# Tuning a nanobody against a phage integrase domain

The target was a phage integrase N-terminal SAM-like domain-containing protein from Bacillales.

Target sequence: MYGRKHGVFSIQLEEVNISTKKKSFEKSGTPIPQALEIVYQQMRIAGNRIRTIESYDYIINQFLKFNKLEFVEGITVESMYSYLDFINVSHQTKLIRLKSIKAVLCKFHNNG

Starting nanobody, numbered sequentially along the chain: EVQLVESGGGLVQAGGSLRLSCVASGITGDLLYMAWYRQPPGNERDWVATIMRDDEYYADSVKGRFTVSRDNAKNTLYLQMNSLEPEDTATYYCWDSFRGIWGQGTLVTVSS

Structure prediction before any mutation:
Amino acid sequence: MYGRKHGVFSIQLEEVNISTKKKSFEKSGTPIPQALEIVYQQMRIAGNRIRTIESYDYIINQFLKFNKLEFVEGITVESMYSYLDFINVSHQTKLIRLKSIKAVLCKFHNNG
Amino acid sequence: EVQLVESGGGLVQAGGSLRLSCVASGITGDLLYMAWYRQPPGNERDWVATIMRDDEYYADSVKGRFTVSRDNAKNTLYLQMNSLEPEDTATYYCWDSFRGIWGQGTLVTVSS
């Protein structure tokens, strides 16, 4: 059991079959930019327009910047709650942003 | 029609500096998720630096020596390379993650 819920507030890399293998004895995790590159490649292959990719990137970047996250393994339920508590927007907007972040994070999990 | 063209490579002595440019042509919109990669002779292409909107990320091997930046008015991505070492010898490539396109590359040779 991975010990975390899929697609809500947690992320898990099951398999790191990413071509961006760590080239040194860096044990700190998977750099977020490299993981996002795979997600954006998958979105392009699935036929998503650039504007759609930009929209997801805007939301995920706001979340990542708030938490100063560098590695996929640093994304936690707490980082989600902290971000959602920080943003001063309507409840509906919070749900939309959460859904977008979850969609990206689910792709991290499915990629391994 | 959409192209990324790198320039600024050349021969430089160890300890020297170079600034690489990557000009995007045939696009609309900003260069939001861009990266520099490099391919040393006979080796795989390695990640160097990424700019995600306003945030910069660097491989450990170049941190503190290289700076990535962007000028959206000129559709140009830059890589300032300082304190160059022979191990930095490579062909440097510009990458646009949203559009999935590579530049042609520019050769940097650092002599000892």

All structures and binding effects described here came from computational prediction, not from experiments.

## Candidate 1

Met52→Gln / Arg99→Gln was predicted to bind worse than the starting design. In CDR2, Met52 had packed against target Pro33 and Leu36, whereas glutamine hydrogen-bonded to target Asp57. Position 99 in CDR3 still touched target Ile50, but binder Leu32 lost target Glu54. The new polar bond may not have repaid the lost hydrophobic packing.

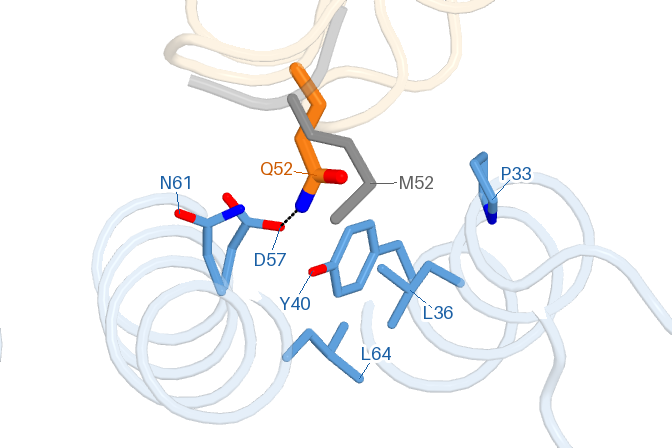
Met52→Gln near target Pro33, Leu36 and Asp57, with the old side chain gray, the new one orange and target residues blue. The close-ups each come from a single predicted structure, whose polar contacts are dashed; the text counts only contacts that most of the models share.

## Candidate 2

With Leu32→Met / Thr50→Asn / Ser97→Lys / Gly100→Ser, predicted binding was sharply reduced. Leu32 had rested on target Glu54 and Thr50 on target Pro33, while the backbone of Ser97 bonded to target Arg44. Lysine there might have been repelled by that arginine, but no reliable binding arrangement emerged to support the idea.

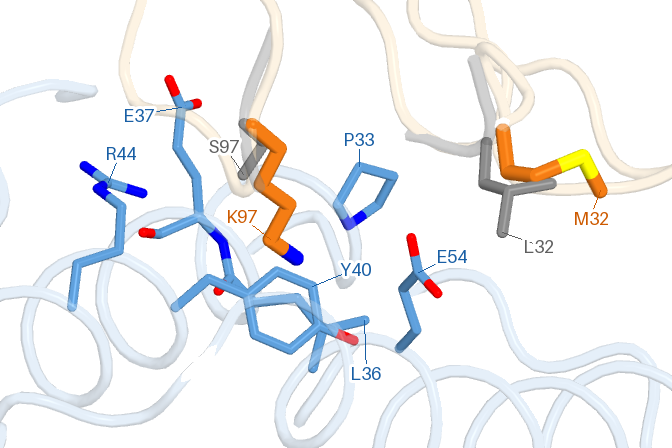
Ser97→Lys and Leu32→Met, overlaid on the earlier pose near target Arg44 and Glu54.

## Candidate 3

Tyr57→Arg / Phe98→Leu was computed to be unfavorable. In CDR2, Arg57 kept tyrosine's contact with target Pro33 and bonded to the backbone of target Leu69. In CDR3, Phe98 had lain against target Tyr40, Ile53, Glu54 and Asp57, and the smaller leucine missed Ile53. Binder Arg53 also lost target Asn61, so thinner packing was a plausible cost.

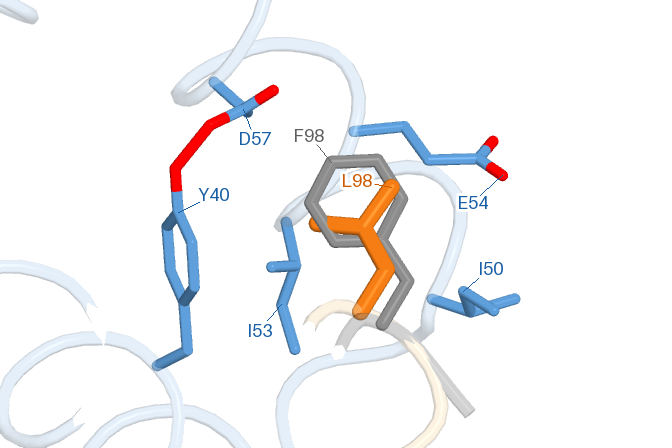
Phe98→Leu among target Tyr40, Ile53, Glu54 and Asp57.

## Candidate 4

Tyr57→Leu / Phe98→Thr was expected to reduce affinity greatly, and the model could not place the nanobody with confidence. Both substitutions removed aromatic rings, one from target Pro33 and one from the patch around target Tyr40 and Ile53. Short, polar threonine seemed a poor cover for that patch.

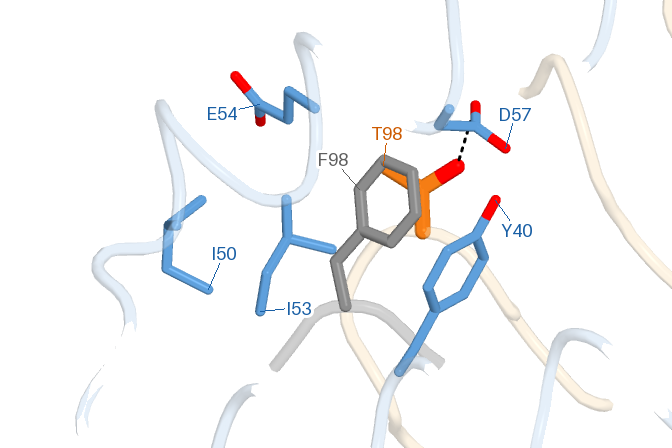
Phe98→Thr near target Tyr40, Ile53 and Glu54.

## Candidate 5

Leu32→Val / Arg99→Trp was predicted to diminish binding severely. Valine shortened the CDR1 side chain that had reached target Glu54, and tryptophan put a rigid ring where flexible arginine had met target Ile50. Without a trustworthy pose, the cause remained unclear.

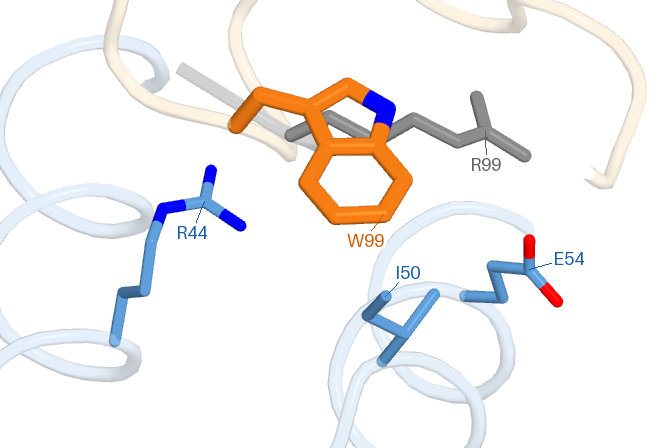
Arg99→Trp near target Arg44, Ile50 and Glu54.

## Candidate 6

Thr50→Trp / Arg53→Ile / Tyr57→Met / Ser97→Tyr was predicted to bind far worse, with no dependable pose. Isoleucine could not reproduce Arg53's salt bridge to target Asp57 or its hydrogen bond to the backbone of target Glu54. The other substitutions reshaped both contacts at target Pro33 and added bulk near target Arg44, so no single culprit stood out.

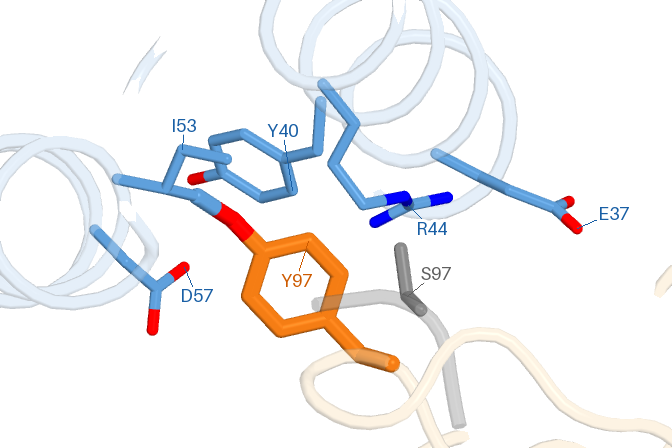
Ser97→Tyr near target Glu37, Tyr40 and Arg44.

## Candidate 7

For Tyr33→Ser / Ser97→Phe, predicted binding was reduced. Tyr33 in CDR1 had bonded to the backbone of target Pro33 and packed against Pro33, Leu36 and Tyr40, while serine only grazed target Asp57. Phe97 kept the backbone bond to target Arg44 and packed against target Glu37 and Tyr40, but binder Arg99 lost target Ile50. The added ring may have disturbed how CDR3 sat.

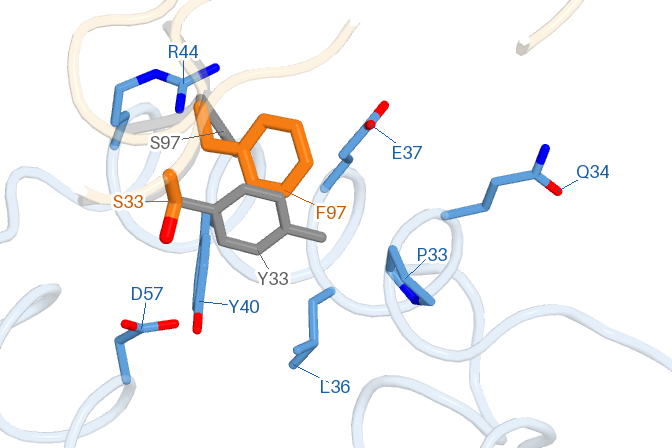
Ser97→Phe and Tyr33→Ser near target Pro33, Leu36, Glu37 and Tyr40.

## Candidate 8

Arg53→Asp / Asp54→Gly / Tyr57→Phe / Ser97→Ile was computed to be strongly unfavorable and left the pose uncertain. Asp54 had only brushed target Lys65, but Arg53 had paired with target Asp57. Reversing that charge could have turned attraction into repulsion, although the changes near target Pro33 and Arg44 may also have mattered.

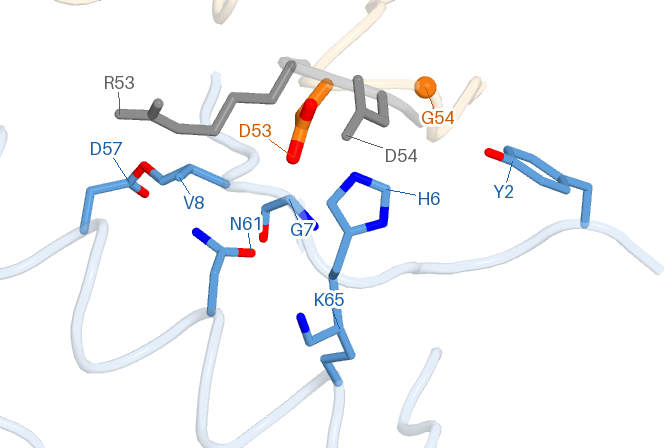
Arg53→Asp and Asp54→Gly, shown with target Asp57, Asn61 and Lys65.

## Candidate 9

Tyr33→Ile / Gly100→Ser was expected to reduce affinity steeply. Isoleucine lacked the ring and hydroxyl that Tyr33 had presented around target Pro33. Gly100 had scarcely touched target Arg44, though glycine can permit loop shapes that other residues resist. No credible pose was available to separate these possibilities.

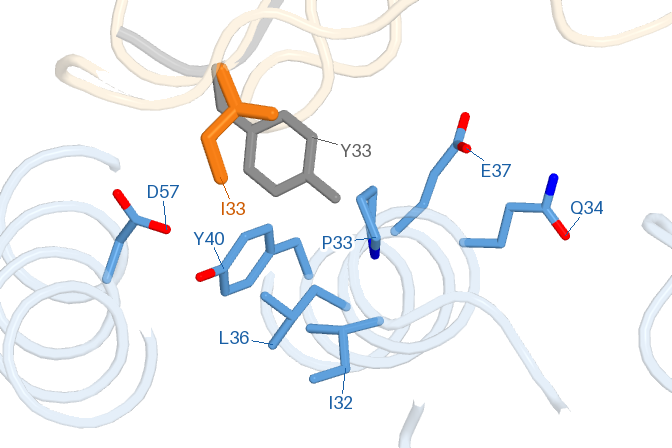
Tyr33→Ile, overlaid on the earlier pose near target Pro33, Leu36 and Tyr40.

## Candidate 10

Asp54→Glu / Gly100→Phe was predicted to bind much worse, and its placement was unreliable. The original residues had made only glancing contact with target Lys65 and Arg44, respectively, so lost contacts explained little. As in the other candidates that replaced Gly100, CDR3 may have needed glycine's flexibility.

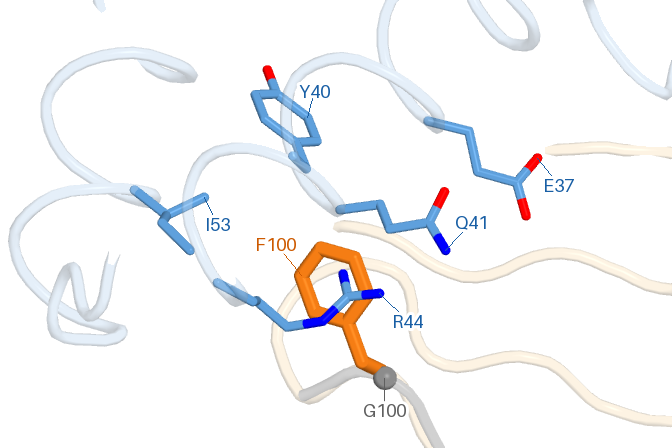
Gly100→Phe, overlaid on the earlier pose near target Glu37, Tyr40 and Arg44.

## Candidate 11

With Leu32→Ile / Tyr33→Asp / Thr50→Asp / Asp55→Glu, predicted binding was drastically reduced, and no convincing pose was found. Tyr33 and Thr50 had both packed against target Pro33. Two carboxylates probably suited that nonpolar spot poorly, especially with target Glu37 nearby. The other two substitutions were chemically mild.

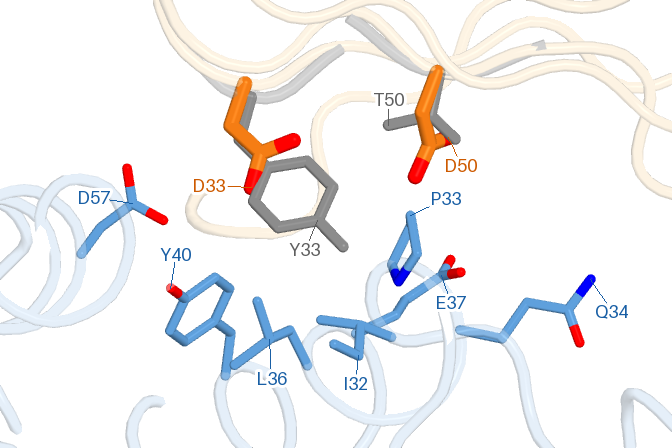
Tyr33→Asp and Thr50→Asp, overlaid on the earlier pose near target Pro33, Leu36 and Glu37.

## Candidate 12

Arg53→Val / Phe98→Tyr was computed to be highly unfavorable. Valine removed the charge that had paired with target Asp57, and tyrosine added a hydroxyl to the ring lying against target Ile53. That site may have had no room for it, but the pose was too uncertain to tell.

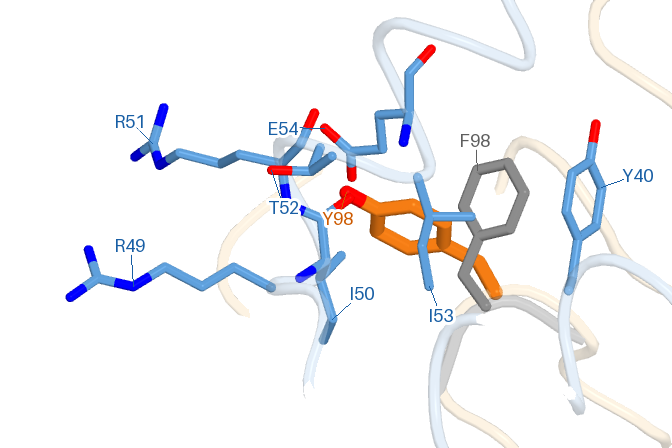
Phe98→Tyr, overlaid on the earlier pose near target Tyr40, Ile50, Ile53 and Glu54.

## Candidate 13

Asp54→Leu / Asp55→Val was predicted to boost binding. Both CDR2 aspartates had hardly engaged the target. Leu54 packed against target Asn61, Gln62 and Lys65 and bonded to Asn61 through its backbone, while Val55 leaned on Lys65.

Their neighbors adjusted too. Met52 gained target Asn61 and Leu64, and Arg53 traded its bonds to target Glu54 and Asp57 for a backbone bond to Asn61. Nonpolar side chains apparently let the loop settle against this helix, where even lysine offered a hydrocarbon stem to pack on. This became the best design so far, and both substitutions were carried forward.

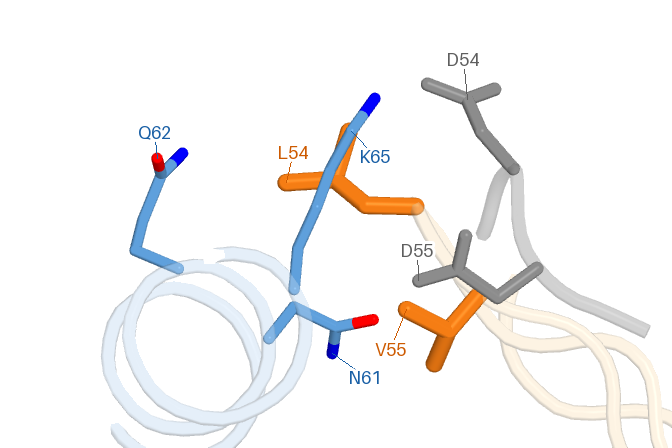
Asp54→Leu and Asp55→Val beside target Asn61, Gln62 and Lys65.

## Candidate 14

Thr50→Trp / Tyr57→Val was expected to reduce affinity relative to candidate 13. Trp50 extended threonine's contact with target Pro33 to Gln34 and Glu37. Tyr57 had by then been touching target Ile32, Pro33 and Glu70 and bonding to the backbone of Leu69, and valine kept only Pro33 and Glu70. Framework Trp47 also lost Pro33, suggesting that the new bulk displaced existing packing.

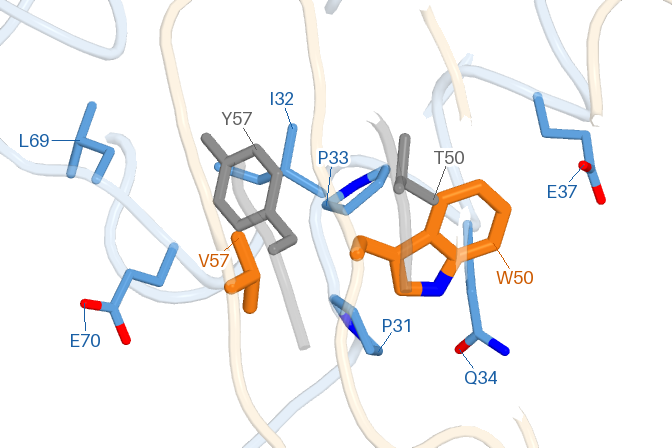
Tyr57→Val and Thr50→Trp near target Ile32, Pro33, Leu69 and Glu70.

## Candidate 15

Leu54→Asp / Trp95→His was predicted to bind worse. Asp54 formed a salt bridge with target Lys65 but gave up leucine's packing and backbone bond, and binder Arg53 returned to its earlier partners. In CDR3, His95 kept tryptophan's hydrogen bond to target Glu37 without the packing. The regained salt bridges seemed not to compensate for the looser fit.

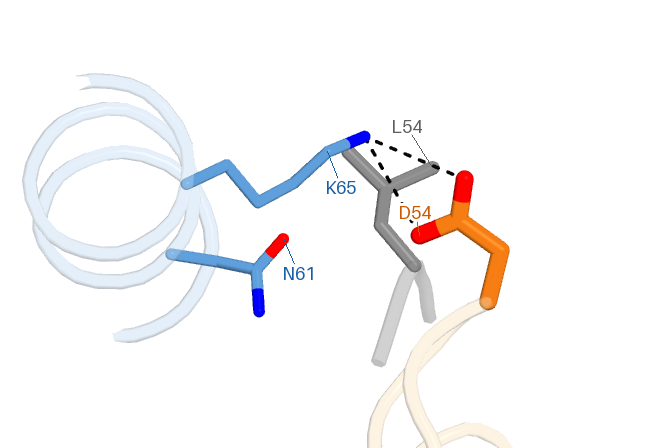
Leu54→Asp near target Asn61 and Lys65, with the old binder overlaid on the new pose.

## Candidate 16

With Leu31→Arg / Leu32→Tyr / Tyr33→Ser / Arg53→Met, predicted binding was improved. Leu31 had made no stable contact, whereas Arg31 packed against target Tyr58. Met53 let go of that tyrosine but kept the backbone bond to target Asn61, which needed no charge. Tyr32 and Ser33 only skimmed target Asp57, giving up contacts with target Glu54, Leu36, Glu37 and Tyr40.

Elsewhere in the binder, Val55 gained target Leu64, Ser97 gained target Tyr40, and Arg99 formed a salt bridge with target Glu54. This repacking may have outweighed the losses, though no substitution could be credited alone. All four were carried into the new best design so far.

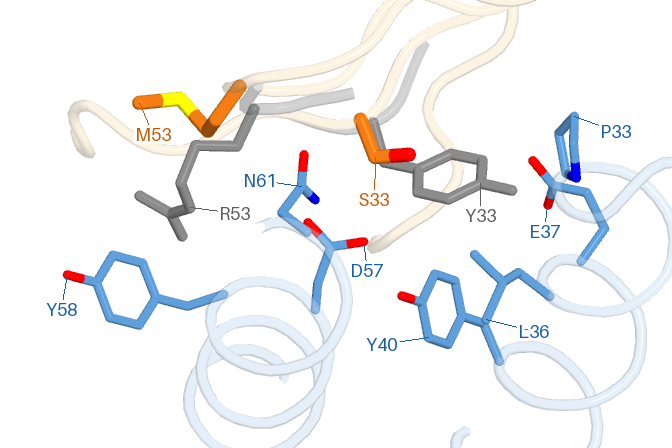
Tyr33→Ser and Arg53→Met near target Tyr40, Asp57, Tyr58 and Asn61.

## Candidate 17

Arg31→Ile / Thr50→Ile / Ser97→Asn / Phe98→Asp was predicted to diminish binding greatly compared with candidate 16. The nanobody adopted a different pose, in which Ile31 and Asp98 had no lasting contacts. Ile50 moved from target Pro33 to target Ile50, and Asn97 left target Glu37, Tyr40 and Arg44 for Glu54. Aspartate was probably unwelcome where Phe98 had met the acidic target Glu54 and Asp57.

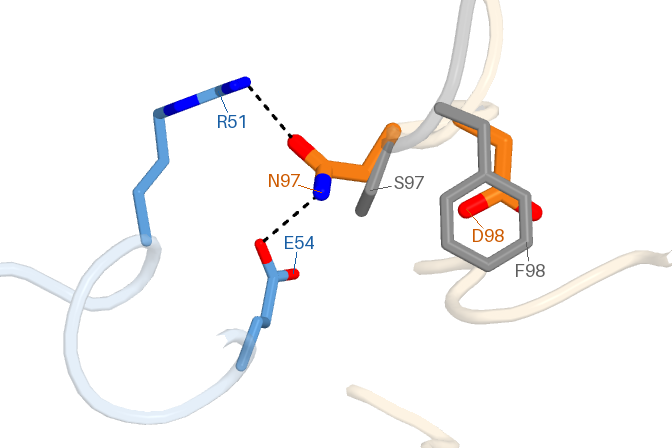
Ser97→Asn and Phe98→Asp near target Arg51 and Glu54, with the old binder overlaid on the new pose.

## Candidate 18

Ser97→Met / Phe98→Gln was computed to be very unfavorable. Met97 added packing against target Pro33 and Glu37 but lost serine's hydrogen bond to Glu37. Gln98 gained a backbone bond to target Arg44 while losing contact with target Glu54. The pose shifted, pulling binder Arg31 off target Tyr58 and binder Leu54 off target Asn61. The original CDR3 pair may have helped position the other loops.

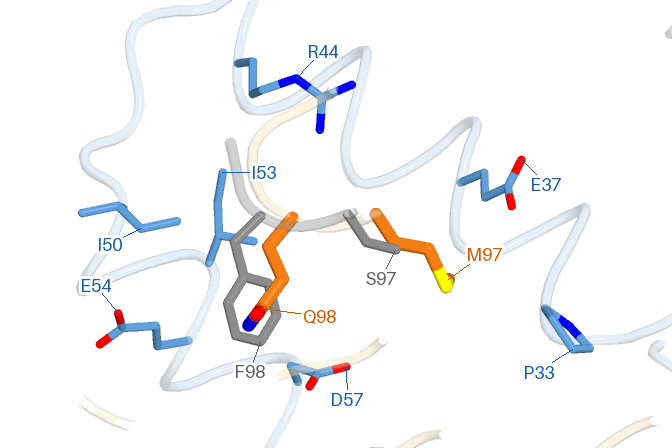
Phe98→Gln and Ser97→Met near target Glu37, Arg44, Ile53 and Asp57.

## Candidate 19

Arg31→Phe / Ser33→Val / Thr50→Pro / Leu54→Arg was expected to reduce affinity heavily, and no reliable pose emerged. Arginine brought positive charge to where Leu54 had packed against target Lys65, and proline could have distorted the framework-adjacent strand facing target Pro33. The CDR1 changes near target Tyr58 and Asp57 could not be judged separately.

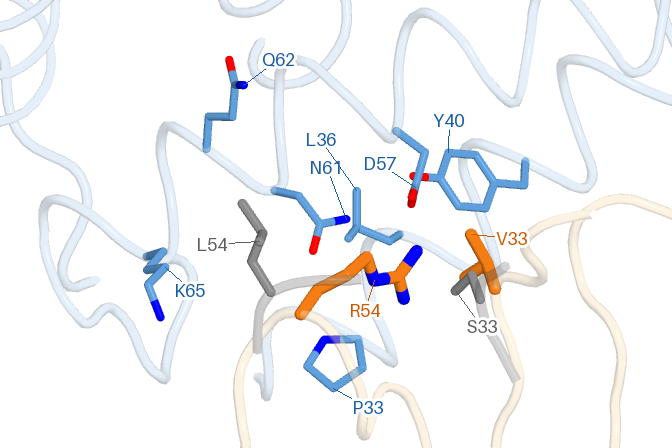
Leu54→Arg and Ser33→Val, overlaid on the earlier pose near target Asp57, Asn61 and Lys65.

## What this target wants from a binder

Candidate 16 was the best design overall. It carried Leu31→Arg / Leu32→Tyr / Tyr33→Ser / Arg53→Met / Asp54→Leu / Asp55→Val and was predicted to bind far better than the start, with a confidently modelled interface.

Final sequence: EVQLVESGGGLVQAGGSLRLSCVASGITGDRYSMAWYRQPPGNERDWVATIMMLVEYYADSVKGRFTVSRDNAKNTLYLQMNSLEPEDTATYYCWDSFRGIWGQGTLVTVSS

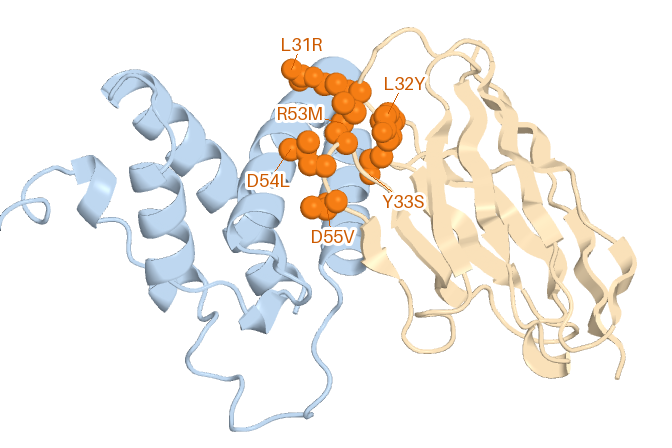
The final complex, with the target pale blue, the binder pale orange and side chains that differ from the start as orange spheres.

The predictions favored nonpolar side chains at binder positions 52 to 55, lying along target Asn61, Gln62, Leu64 and Lys65, with backbone bonds from 53 and 54 to Asn61. Around target Pro33, they favored Trp47, a compact Thr50 and Tyr57, which also reached target Leu69 and Glu70. At the edges, binder Arg31 packed against target Tyr58, and framework Lys63 paired with target Glu70.

In CDR3, the preferred arrangement had Trp95 and a small, polar Ser97 bonding to target Glu37, Phe98 covering target Ile53, Glu54 and Asp57, Arg99 pairing with Glu54, and glycine at 100.

Because substitutions always came in groups, these preferences were inferences. The predictions argued against charge at binder position 54, enlarging 97, and replacing Thr50, Tyr57, Phe98 or Gly100. They also argued against giving up close packing just to gain a salt bridge or hydrogen bond.